# Antibody variants against Actin-related protein 2/3 complex subunit 5

An arginine projected from a helix near the C-terminus of the target, Actin-related protein 2/3 complex subunit 5 from Anaeramoeba flamelloides. It offered an antibody Fv a long stem to lie against and a charged tip for hydrogen bonding.

Target sequence: MSLSQFLENPPYESEPQEKQRIYEQVINSLSDTADNKMKDTCNNLDTDQQDALMRYIYKGLENCDSSLKLLKWHGVLSEVAGLGCIMRVMSEKRKRVL

Starting Fv: VH: QVQLQESGPGLVKPSETLSLTCTVSGFSIDDYGVHWVRQAPGKGLEWLGVIFDENLQFYNTPFTSRLTISVDTSKNQFSLKLSSVTAADTAVYYCARLQDGAFEHWGQGTLVTVSS VL: EIVLTQSPDFQSVTPKEKVTITCRASQSVDKYLHWYQQKPDQSPKLLIKHASTLQSGIPSRFSGSGSGTDFTLTINSLEAEDAATYYCQQLFGLLVTFGQGTKLEIK

The predicted pose of the binder on its target:
């Protein structure tokens, strides 16, 4: 299952074990993506997928998972989806990926 | 069902502090931020700010020195205080909830008039 | 700050006509542009999210288009109940901003 497929239907209402399983797959996919592919990846996501990706980035940073790589993703996604992505994510804390 | 309802005094004297309450139901205040928007009579909508939790608020630039938004989790209430008001602060004040970057849920609004 | 400029400010319209309202952003907001309808003494009502996604319960005569800086709200066959003020709103930048509004009246 691809990164875009995981981001299309985020597991906001799923049981904790399913959230953890998907979270690990998303973080692995982000870690395996070459830096020069990040911008194209973000540009191919729709608005809901971009906000879901930011939710995974913040959770990964909170958990200290792949922190340098996730900071790079954060910078690229903020440029593509705007700083408003941060406001949108923080306004809906019910949408938990983990 | 999601509901937001503004309340507070309809009249405030110039130079005093405007104080409003937004009471919410149908959702947990731990799960959503609450935004405040106002509309002067015959004018457009103006975003004032947002509170995400007791320690995290963002204010629109013109209001950073006068605006305080707070939350009381035990009462499901959000509060807005705007200090040093003038006639320019006369408006209908709304609280609203953001979903996917847009405001899907609004309170009914409350008119506050700043007059001697 | 991202400024949203609507055109026209005011338009008097005949029922069943096609009506077009524009919103221009001072810098790209990608697709993070939303449209609201507000009738007198009522709260704004969300019509369209993300430039073109029609909200549940909104009549199909409403549609939105655009990306980047130029956006359009279209009412394909105006009905009398559509007399209202319409606003665009963005949240691509950190702060929320609204357009100045477009008032539609029935001739």
């Amino acid at each position: 299952m691809s990164l875009s497929q995981f981001l299309e239907n985020p597991p906001y209402e799923s049981e904790p074990q399913e959230k953890q399983r998907i979270y690990e797959q998303v973080i692995n996919s982000l870690s395996d993506t070459a830096d020069n592919k990040m911008k194209d990846t973000c540009n191919n996501l729709d608005t809901d997928q971009q906000d879901a990706l930011m939710r995974y980035i913040y959770k990964g940073l909170e958990n200290c998972d792949s922190s340098l790589k996730l900071l790079k993703w954060h910078g690229v996604l903020s440029e593509v989806a705007g700083l408003g992505c941060i406001m949108r994510v923080m306004s809906e804390k019910r949408k938990r990926v983990l | 069902q999601v509901q937001l309802q503004e309340s507070g005094p309809g009249l405030v004297k110039p130079s005093e502090t405007l104080s409003l309450t937004c009471t919410v139901s149908g959702f947990s205040i731990d799960d959503y931020g609450v935004h405040w928007v106002r509309q002067a009579p015959g004018k457009g909508l103006e975003w004032l700010g947002v509170i995400f939790d007791e320690n995290l608020q963002f204010y629109n630039t013109p209001f950073t020195s006068r605006l305080t938004i707070s939350v009381d989790t035990s009462k499901n209430q959000f509060s807005l205080k705007l200090s040093s008001v003038t006639a320019a602060d006369t408006a209908v004040y709304y609280c609203a909830r953001l979903q996917d970057g847009a405001f899907e849920h609004w309170g009914q609004g409350t008119l506050v008039t700043v007059s001697s | 700050e991202i400024v949203l400029t609507q055109s026209p400010d005011f338009q008097s319209v005949t029922p069943k006509e096609k009506v077009t309202i524009t919103c221009r952003a001072s810098q790209s907001v990608d697709k993070y542009l939303h449209w609201y309808q507000q009738k007198p003494d009522q709260s704004p009502k969300l019509l369209i999210k993300h430039a073109s996604t029609l909200q549940s319960g909104i009549p199909s005569r409403f549609s939105g288009s655009g990306s980047g800086t130029d956006f359009t709200l279209t009412i394909n066959s105006l009905e009398a109940e559509d007399a209202a003020t319409y606003y665009c709103q963005q949240l691509f930048g950190l702060l929320v901003t609204f357009g100045q509004g477009t008032k539609l009246e029935i001739k």

Every structure and every effect on binding described here came from computation, and none was measured. Numbering ran sequentially along each chain. Binder residues are marked VH or VL, and unmarked residues are the target's.

At the start, VL surrounded that arginine, R88, and reached T47 and residues from A81 to G84. VH covered M87, M90 and S91, then followed the charged loop from E92 to R96. Each round was compared with the parent sequence, the best design up to that point.

## Round 1: VL L to V at position 91

Changing L to V at VL position 91 ranked worse, and leucine stayed. In CDR-L3, leucine had rested against G84, M87 and R88. The shorter valine kept the backbone hydrogen bond to R88 but no longer reached G84. Contacts in CDR-L1 also rearranged, so no single cause stood out.

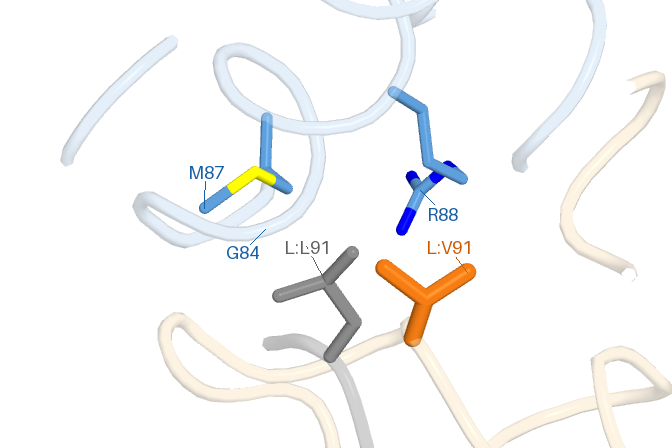
VL L to V at position 91, with the old side chain gray, the new one orange, and target G84, M87 and R88 blue. Each close-up shows one of several predicted models, with close polar atoms joined by dashes; some don't hold up in repeat predictions, and the text doesn't count them.

## Round 2: VH D to Y at position 31

With D to Y at VH position 31, the design ranked worse and was dropped. This CDR-H1 aspartate had formed a salt bridge with R96 and backbone hydrogen bonds with K93 and R94. Tyrosine still lay against R94 but lost that backbone bond and the salt bridge, suggesting that a small acid better suited this basic loop.

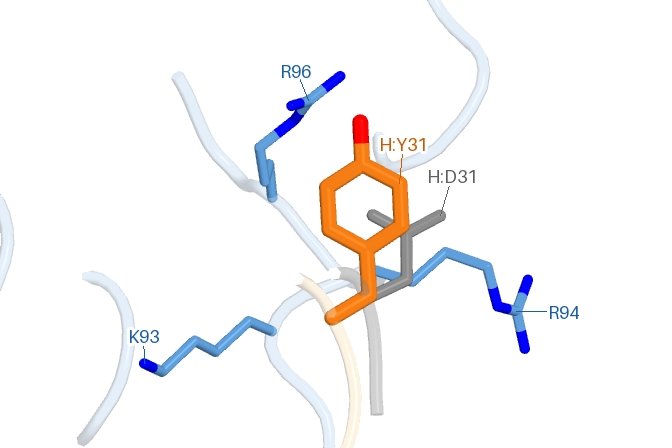
VH D to Y at position 31, beside target K93, R94 and R96.

## Round 3: VL F to I at position 92

F to I at VL position 92 ranked far worse, so phenylalanine remained. It had covered A81 and G82 while its backbone bonded to L83 and G84. The variant could not be placed reliably, leaving its contacts unknown. A flat ring may have fitted over these small residues better than a branched side chain.

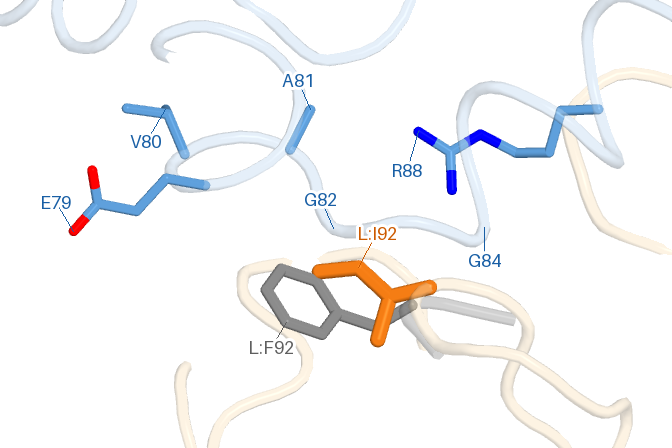
VL F to I at position 92, laid onto the parent's pose near target A81, G82, G84 and R88.

## Round 4: VH D to T at position 31; VL F to N at position 92

Pairing D to T at VH position 31 with F to N at VL position 92 ranked far worse, and neither was kept. No trustworthy binding arrangement emerged. The pair removed both the charge facing R96 and the ring over A81 and G82, and their effects could not be separated.

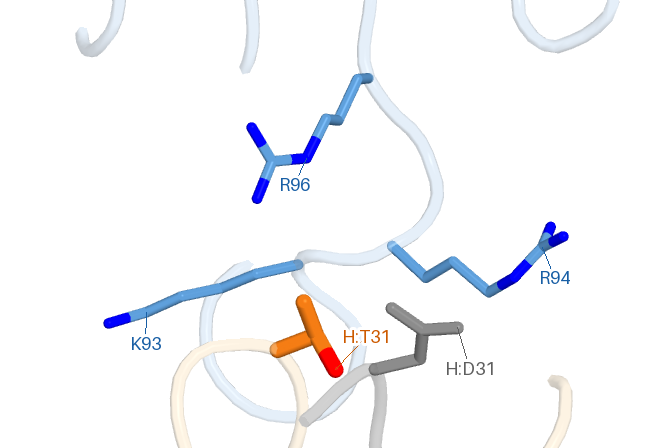
VH D to T at position 31, with target K93, R94 and R96.

## Round 5: VH D to Y at position 100

The variant carrying D to Y at VH position 100 ranked worse and was set aside. In CDR-H3, aspartate had paired with K95 while sitting near the acidic D48 and E92. Tyrosine kept the backbone bond to E92 and met K95 through packing and a hydrogen bond. Its bulk may have been awkward here, and VH W47 also lost contact with M87.

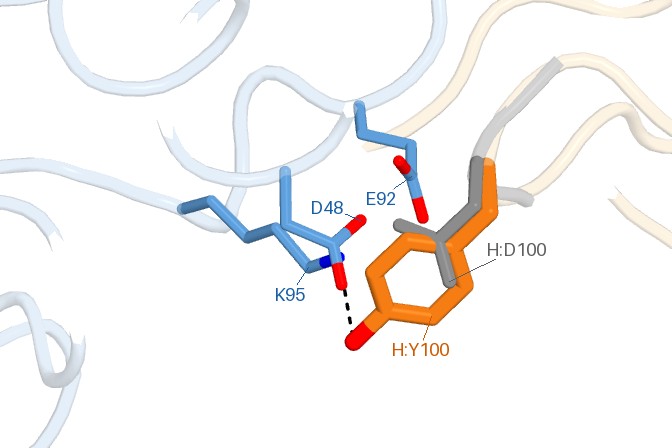
VH D to Y at position 100, among target D48, E92 and K95.

## Round 6: VH L to N at position 56, Q to D at position 99; VL L to N at position 91

Together, L to N at VH position 56, Q to D at VH position 99 and L to N at VL position 91 ranked better and entered the parent sequence. VH N56 gave up packing against M90, VH D99 lost glutamine's faint touch on E92, and VL N91 only grazed R88. The backbone of VH G101 gained a hydrogen bond to E92, which may have helped. Otherwise the contacts explained little, and no single change could be credited.

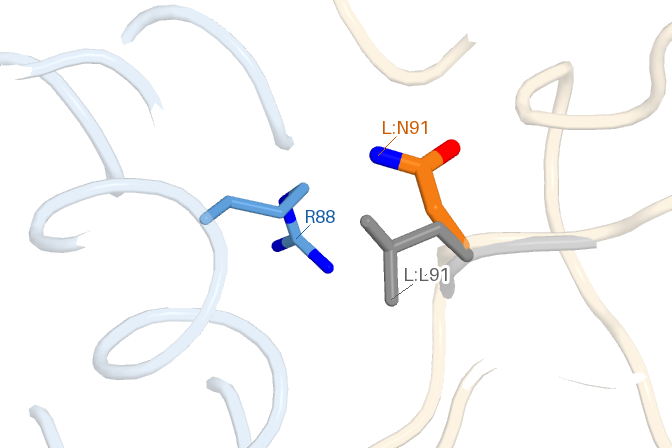
VL L to N at position 91 beside target R88, with the old binder laid onto the new pose.

## Round 7: VH Y to S at position 32, N to W at position 56

Y to S at VH position 32 plus N to W at VH position 56 ranked about the same, leaving the parent sequence unchanged. Serine lost tyrosine's packing against R94 and just brushed S91. Tryptophan, like the asparagine before it, found no lasting partner, so its large surface went unused.

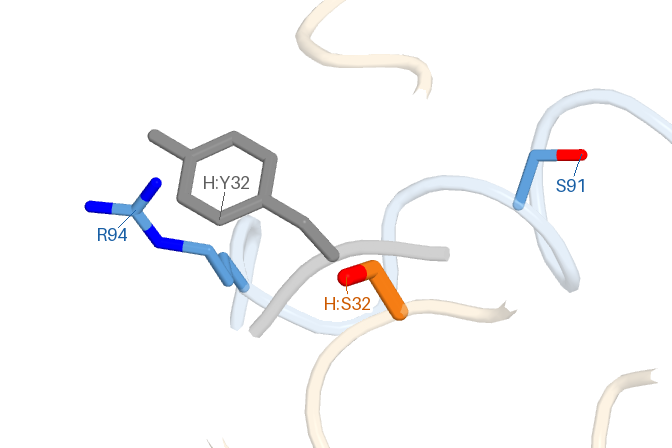
VH Y to S at position 32, near target S91 and R94.

## Round 8: VH G to D at position 101

G to D at VH position 101 ranked better and was carried forward. The backbone bond to E92 persisted, while the new carboxylate sat near D51 and E92, where like charges would ordinarily repel. VL N91 settled against R88, a possible compensation, but the aspartate's own contacts did not explain the gain.

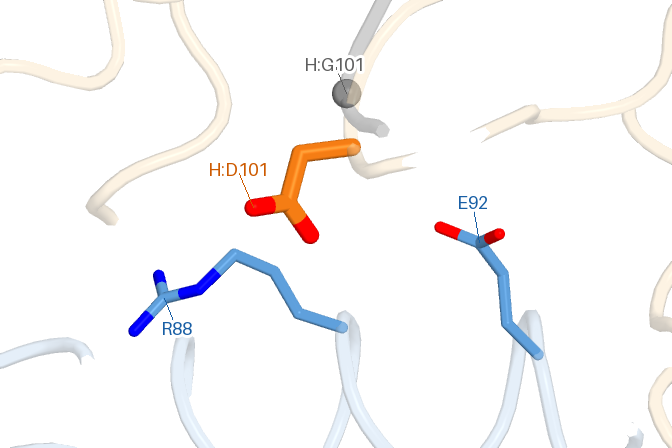
VH G to D at position 101, beside target R88 and E92.

## Round 9: VH D to Y at position 99, D to R at position 101

Combining D to Y at VH position 99 with D to R at VH position 101 ranked far worse, and both aspartates stayed. They had sat near target acids, and arginine now made salt bridges with D48 and D51. However, it also brought positive charge close to R88 and K95, which may have outweighed those pairings. The tyrosine, only skimming E92 and R94, could also have contributed.

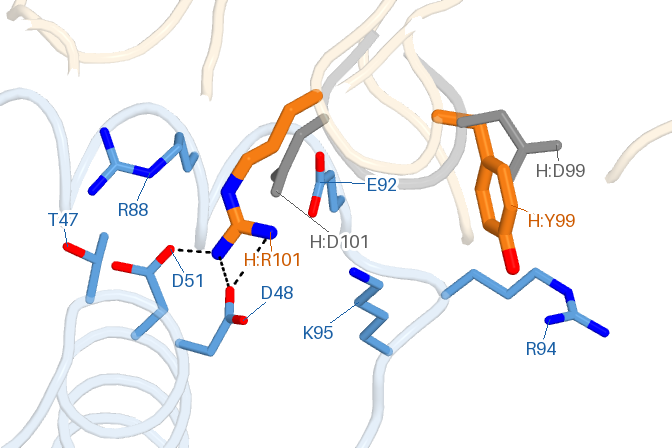
VH D to Y at position 99 and D to R at position 101, with target D48, D51, R88, E92, R94 and K95.

## Round 10: VL D to G at position 30

On this parent sequence, D to G at VL position 30 ranked worse and was not adopted. The CDR-L1 aspartate had touched and hydrogen-bonded to T47, whereas glycine made no stable contact. VL Y32 also switched a hydrogen bond from T47 to D51. A looser hold on T47 may have been costly in this particular background.

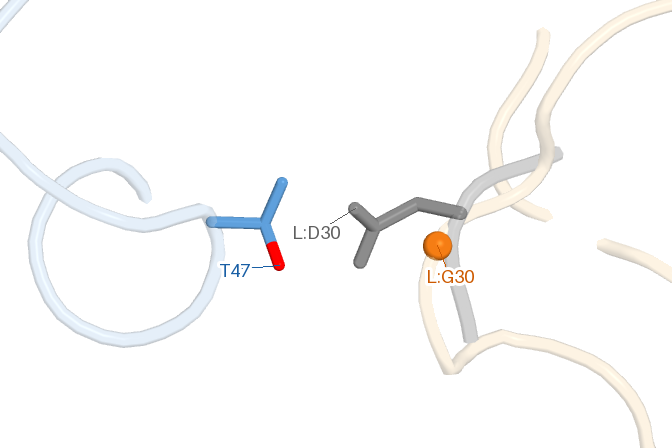
VL D to G at position 30, next to target T47.

## Round 11: VH L to M at position 98, D to G at position 101; VL F to H at position 92

A design with L to M at VH position 98, D to G at VH position 101 and F to H at VL position 92 ranked worse and was discarded. Methionine lay against M87, where leucine had met S91 and E92. Glycine preserved the backbone bond to E92, and histidine's backbone bonded to G84 instead of R88. The decline could not be assigned to any one change.

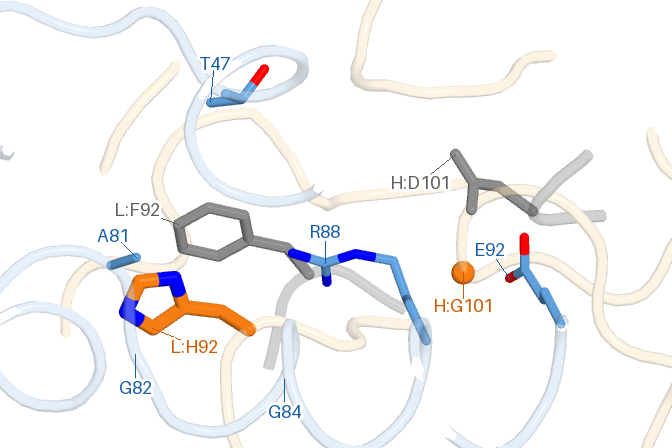
VL F to H at position 92 and VH D to G at position 101, with target A81, G82, G84, R88 and E92.

## Round 12: VL L to N at position 94

L to N at VL position 94 ranked roughly level with the parent sequence, which was retained. Leucine had touched both L83 and M87, while asparagine reached only L83. VH W47 picked up M87 and VH F58 shifted from M87 to L83, so nearby rings may have compensated on this hydrophobic patch.

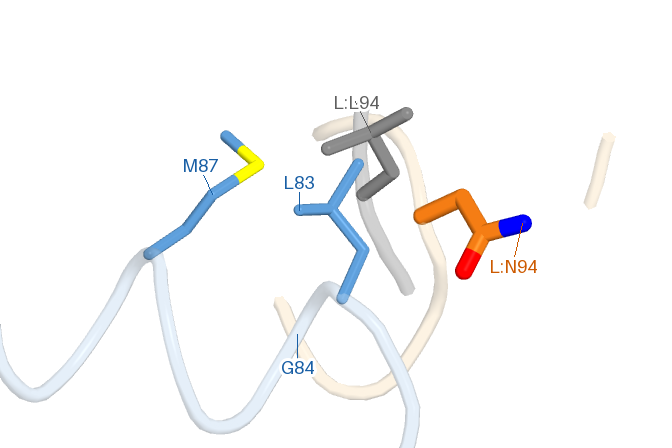
VL L to N at position 94, near target L83, G84 and M87.

## Round 13: VH Y to N at position 32; VL Y to Q at position 32, N to E at position 91

Y to N at VH position 32, Y to Q at VL position 32 and N to E at VL position 91 together ranked far worse, and none was kept. VH N32 traded packing for hydrogen bonds to S91 and R94, and VL E91 added a salt bridge with R88. VL Q32, however, lost tyrosine's packing against R88 and its hydrogen bond to T47. The new polar contacts may not have made up for the missing rings.

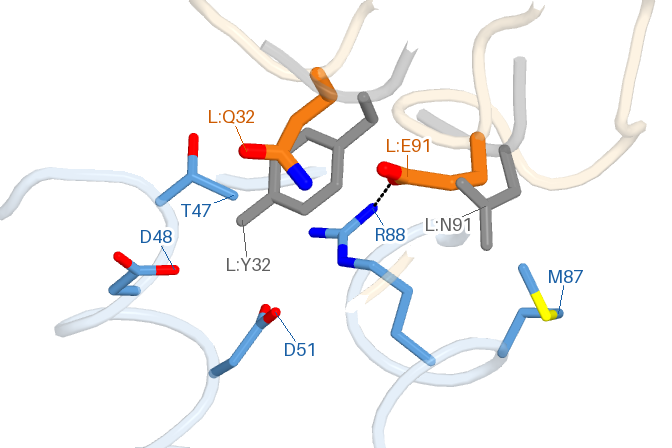
VL Y to Q at position 32 and N to E at position 91, with target T47, D48, D51, M87 and R88.

## Round 14: VH D to G at position 101; VL D to G at position 30

With D to G at both VH position 101 and VL position 30, the design ranked better and became the parent sequence. VH G101 kept its backbone bond to E92 without placing an acid near D51 and E92. VL G30 let go of T47, while VL Y32 now bonded to Q50 and the backbone of T47.

Each glycine had ranked below aspartate when the other position held aspartate, so the effects depended on each other. Removing both side chains perhaps let VL Y32 settle more favorably.

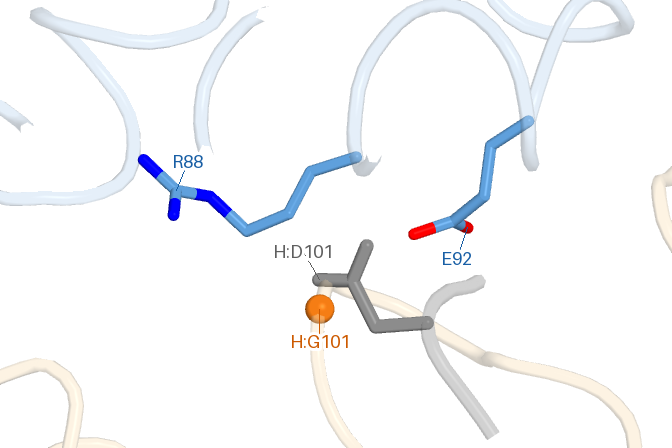
VH D to G at position 101, beside target R88 and E92.

## Round 15: VH D to H at position 100

The ranking was essentially unchanged by D to H at VH position 100, and aspartate stayed. Histidine retained the backbone bond to E92 but lost both the salt bridge with K95 and the like-charge encounter with E92. The lost attraction and the relieved repulsion may have roughly cancelled.

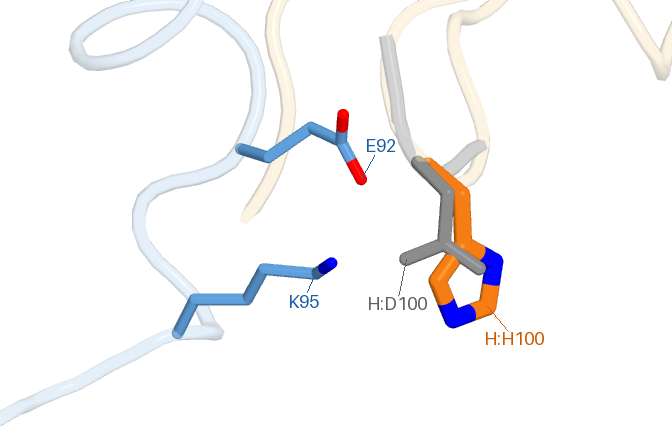
VH D to H at position 100, with target E92 and K95.

## Round 16: VL Y to F at position 32

Changing Y to F at VL position 32 ranked far worse, so tyrosine was retained. Phenylalanine still lay against T47 and R88, but the hydrogen bonds to Q50, R88 and the T47 backbone vanished, along with the contact to A81. VL F92 also came off A81 and G82. Since only a hydroxyl was removed, that group probably organized this part of the interface.

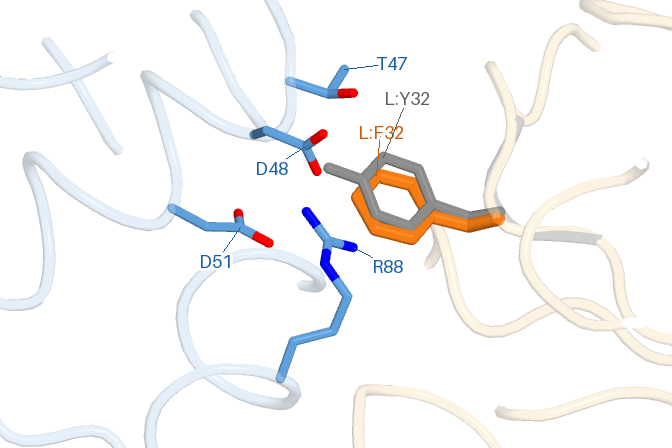
VL Y to F at position 32 near target T47, D48, D51 and R88, with the old binder laid onto the new pose.

## Round 17: VH F to M at position 52

F to M at VH position 52 ranked about even, and the parent sequence stood. In CDR-H2, methionine covered M87, M90 and S91 as phenylalanine had, although VH L98 lost contact with S91. Hydrophobic bulk seemed to matter more here than an aromatic ring.

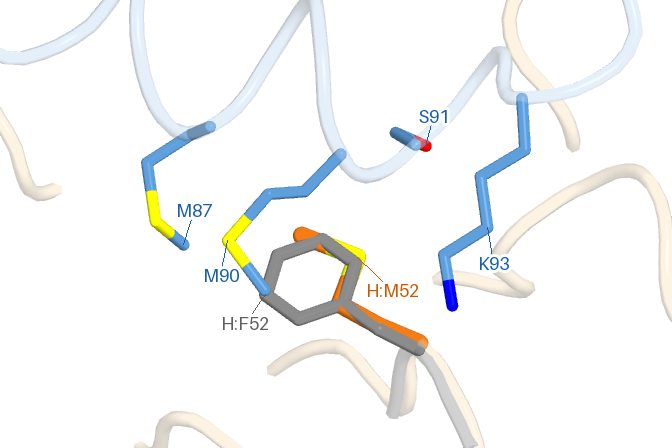
VH F to M at position 52, with target M87, M90, S91 and K93.

## The final design

The best design overall came from round 14: VH: QVQLQESGPGLVKPSETLSLTCTVSGFSIDDYGVHWVRQAPGKGLEWLGVIFDENNQFYNTPFTSRLTISVDTSKNQFSLKLSSVTAADTAVYYCARLDDGAFEHWGQGTLVTVSS VL: EIVLTQSPDFQSVTPKEKVTITCRASQSVGKYLHWYQQKPDQSPKLLIKHASTLQSGIPSRFSGSGSGTDFTLTINSLEAEDAATYYCQQNFGLLVTFGQGTKLEIK

It ranked far better than the start, and its interface was predicted with confidence. VH carried L to N at position 56 and Q to D at position 99. VL carried D to G at position 30 and L to N at position 91.

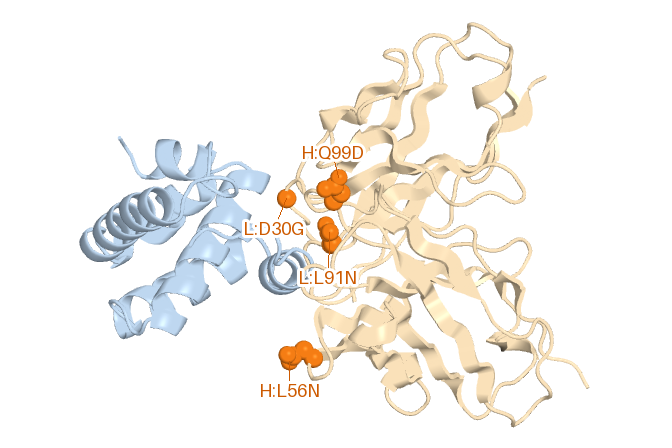
The whole final complex, with the target pale blue, the binder pale orange, and side chains that differ from the start as orange spheres.

## What this target wanted from a binder

The predictions most clearly favored aromatic residues in VL: tyrosine at position 32, hydrogen-bonding among T47, Q50 and R88, and phenylalanine at position 92, covering V80 to G82. In VH, they favored aspartate at position 31, facing R96, and accepted either phenylalanine or methionine at position 52 against the target's methionines. VH position 100 tolerated histidine as well as aspartate.

Other preferences came in sets. VH N56, VH D99 and VL N91 were favored as a group, and glycines at VH position 101 and VL position 30 did best together.

The predictions argued against removing the VL Y32 hydroxyl, replacing VL F92, using valine at VL position 91, or placing tyrosine at VH position 31 or 100. They also gave reason for caution about adding salt bridges around R88, where acids and bases lay close together: the combinations containing VH R101 or VL E91 gained such pairings yet had far poorer predicted binding.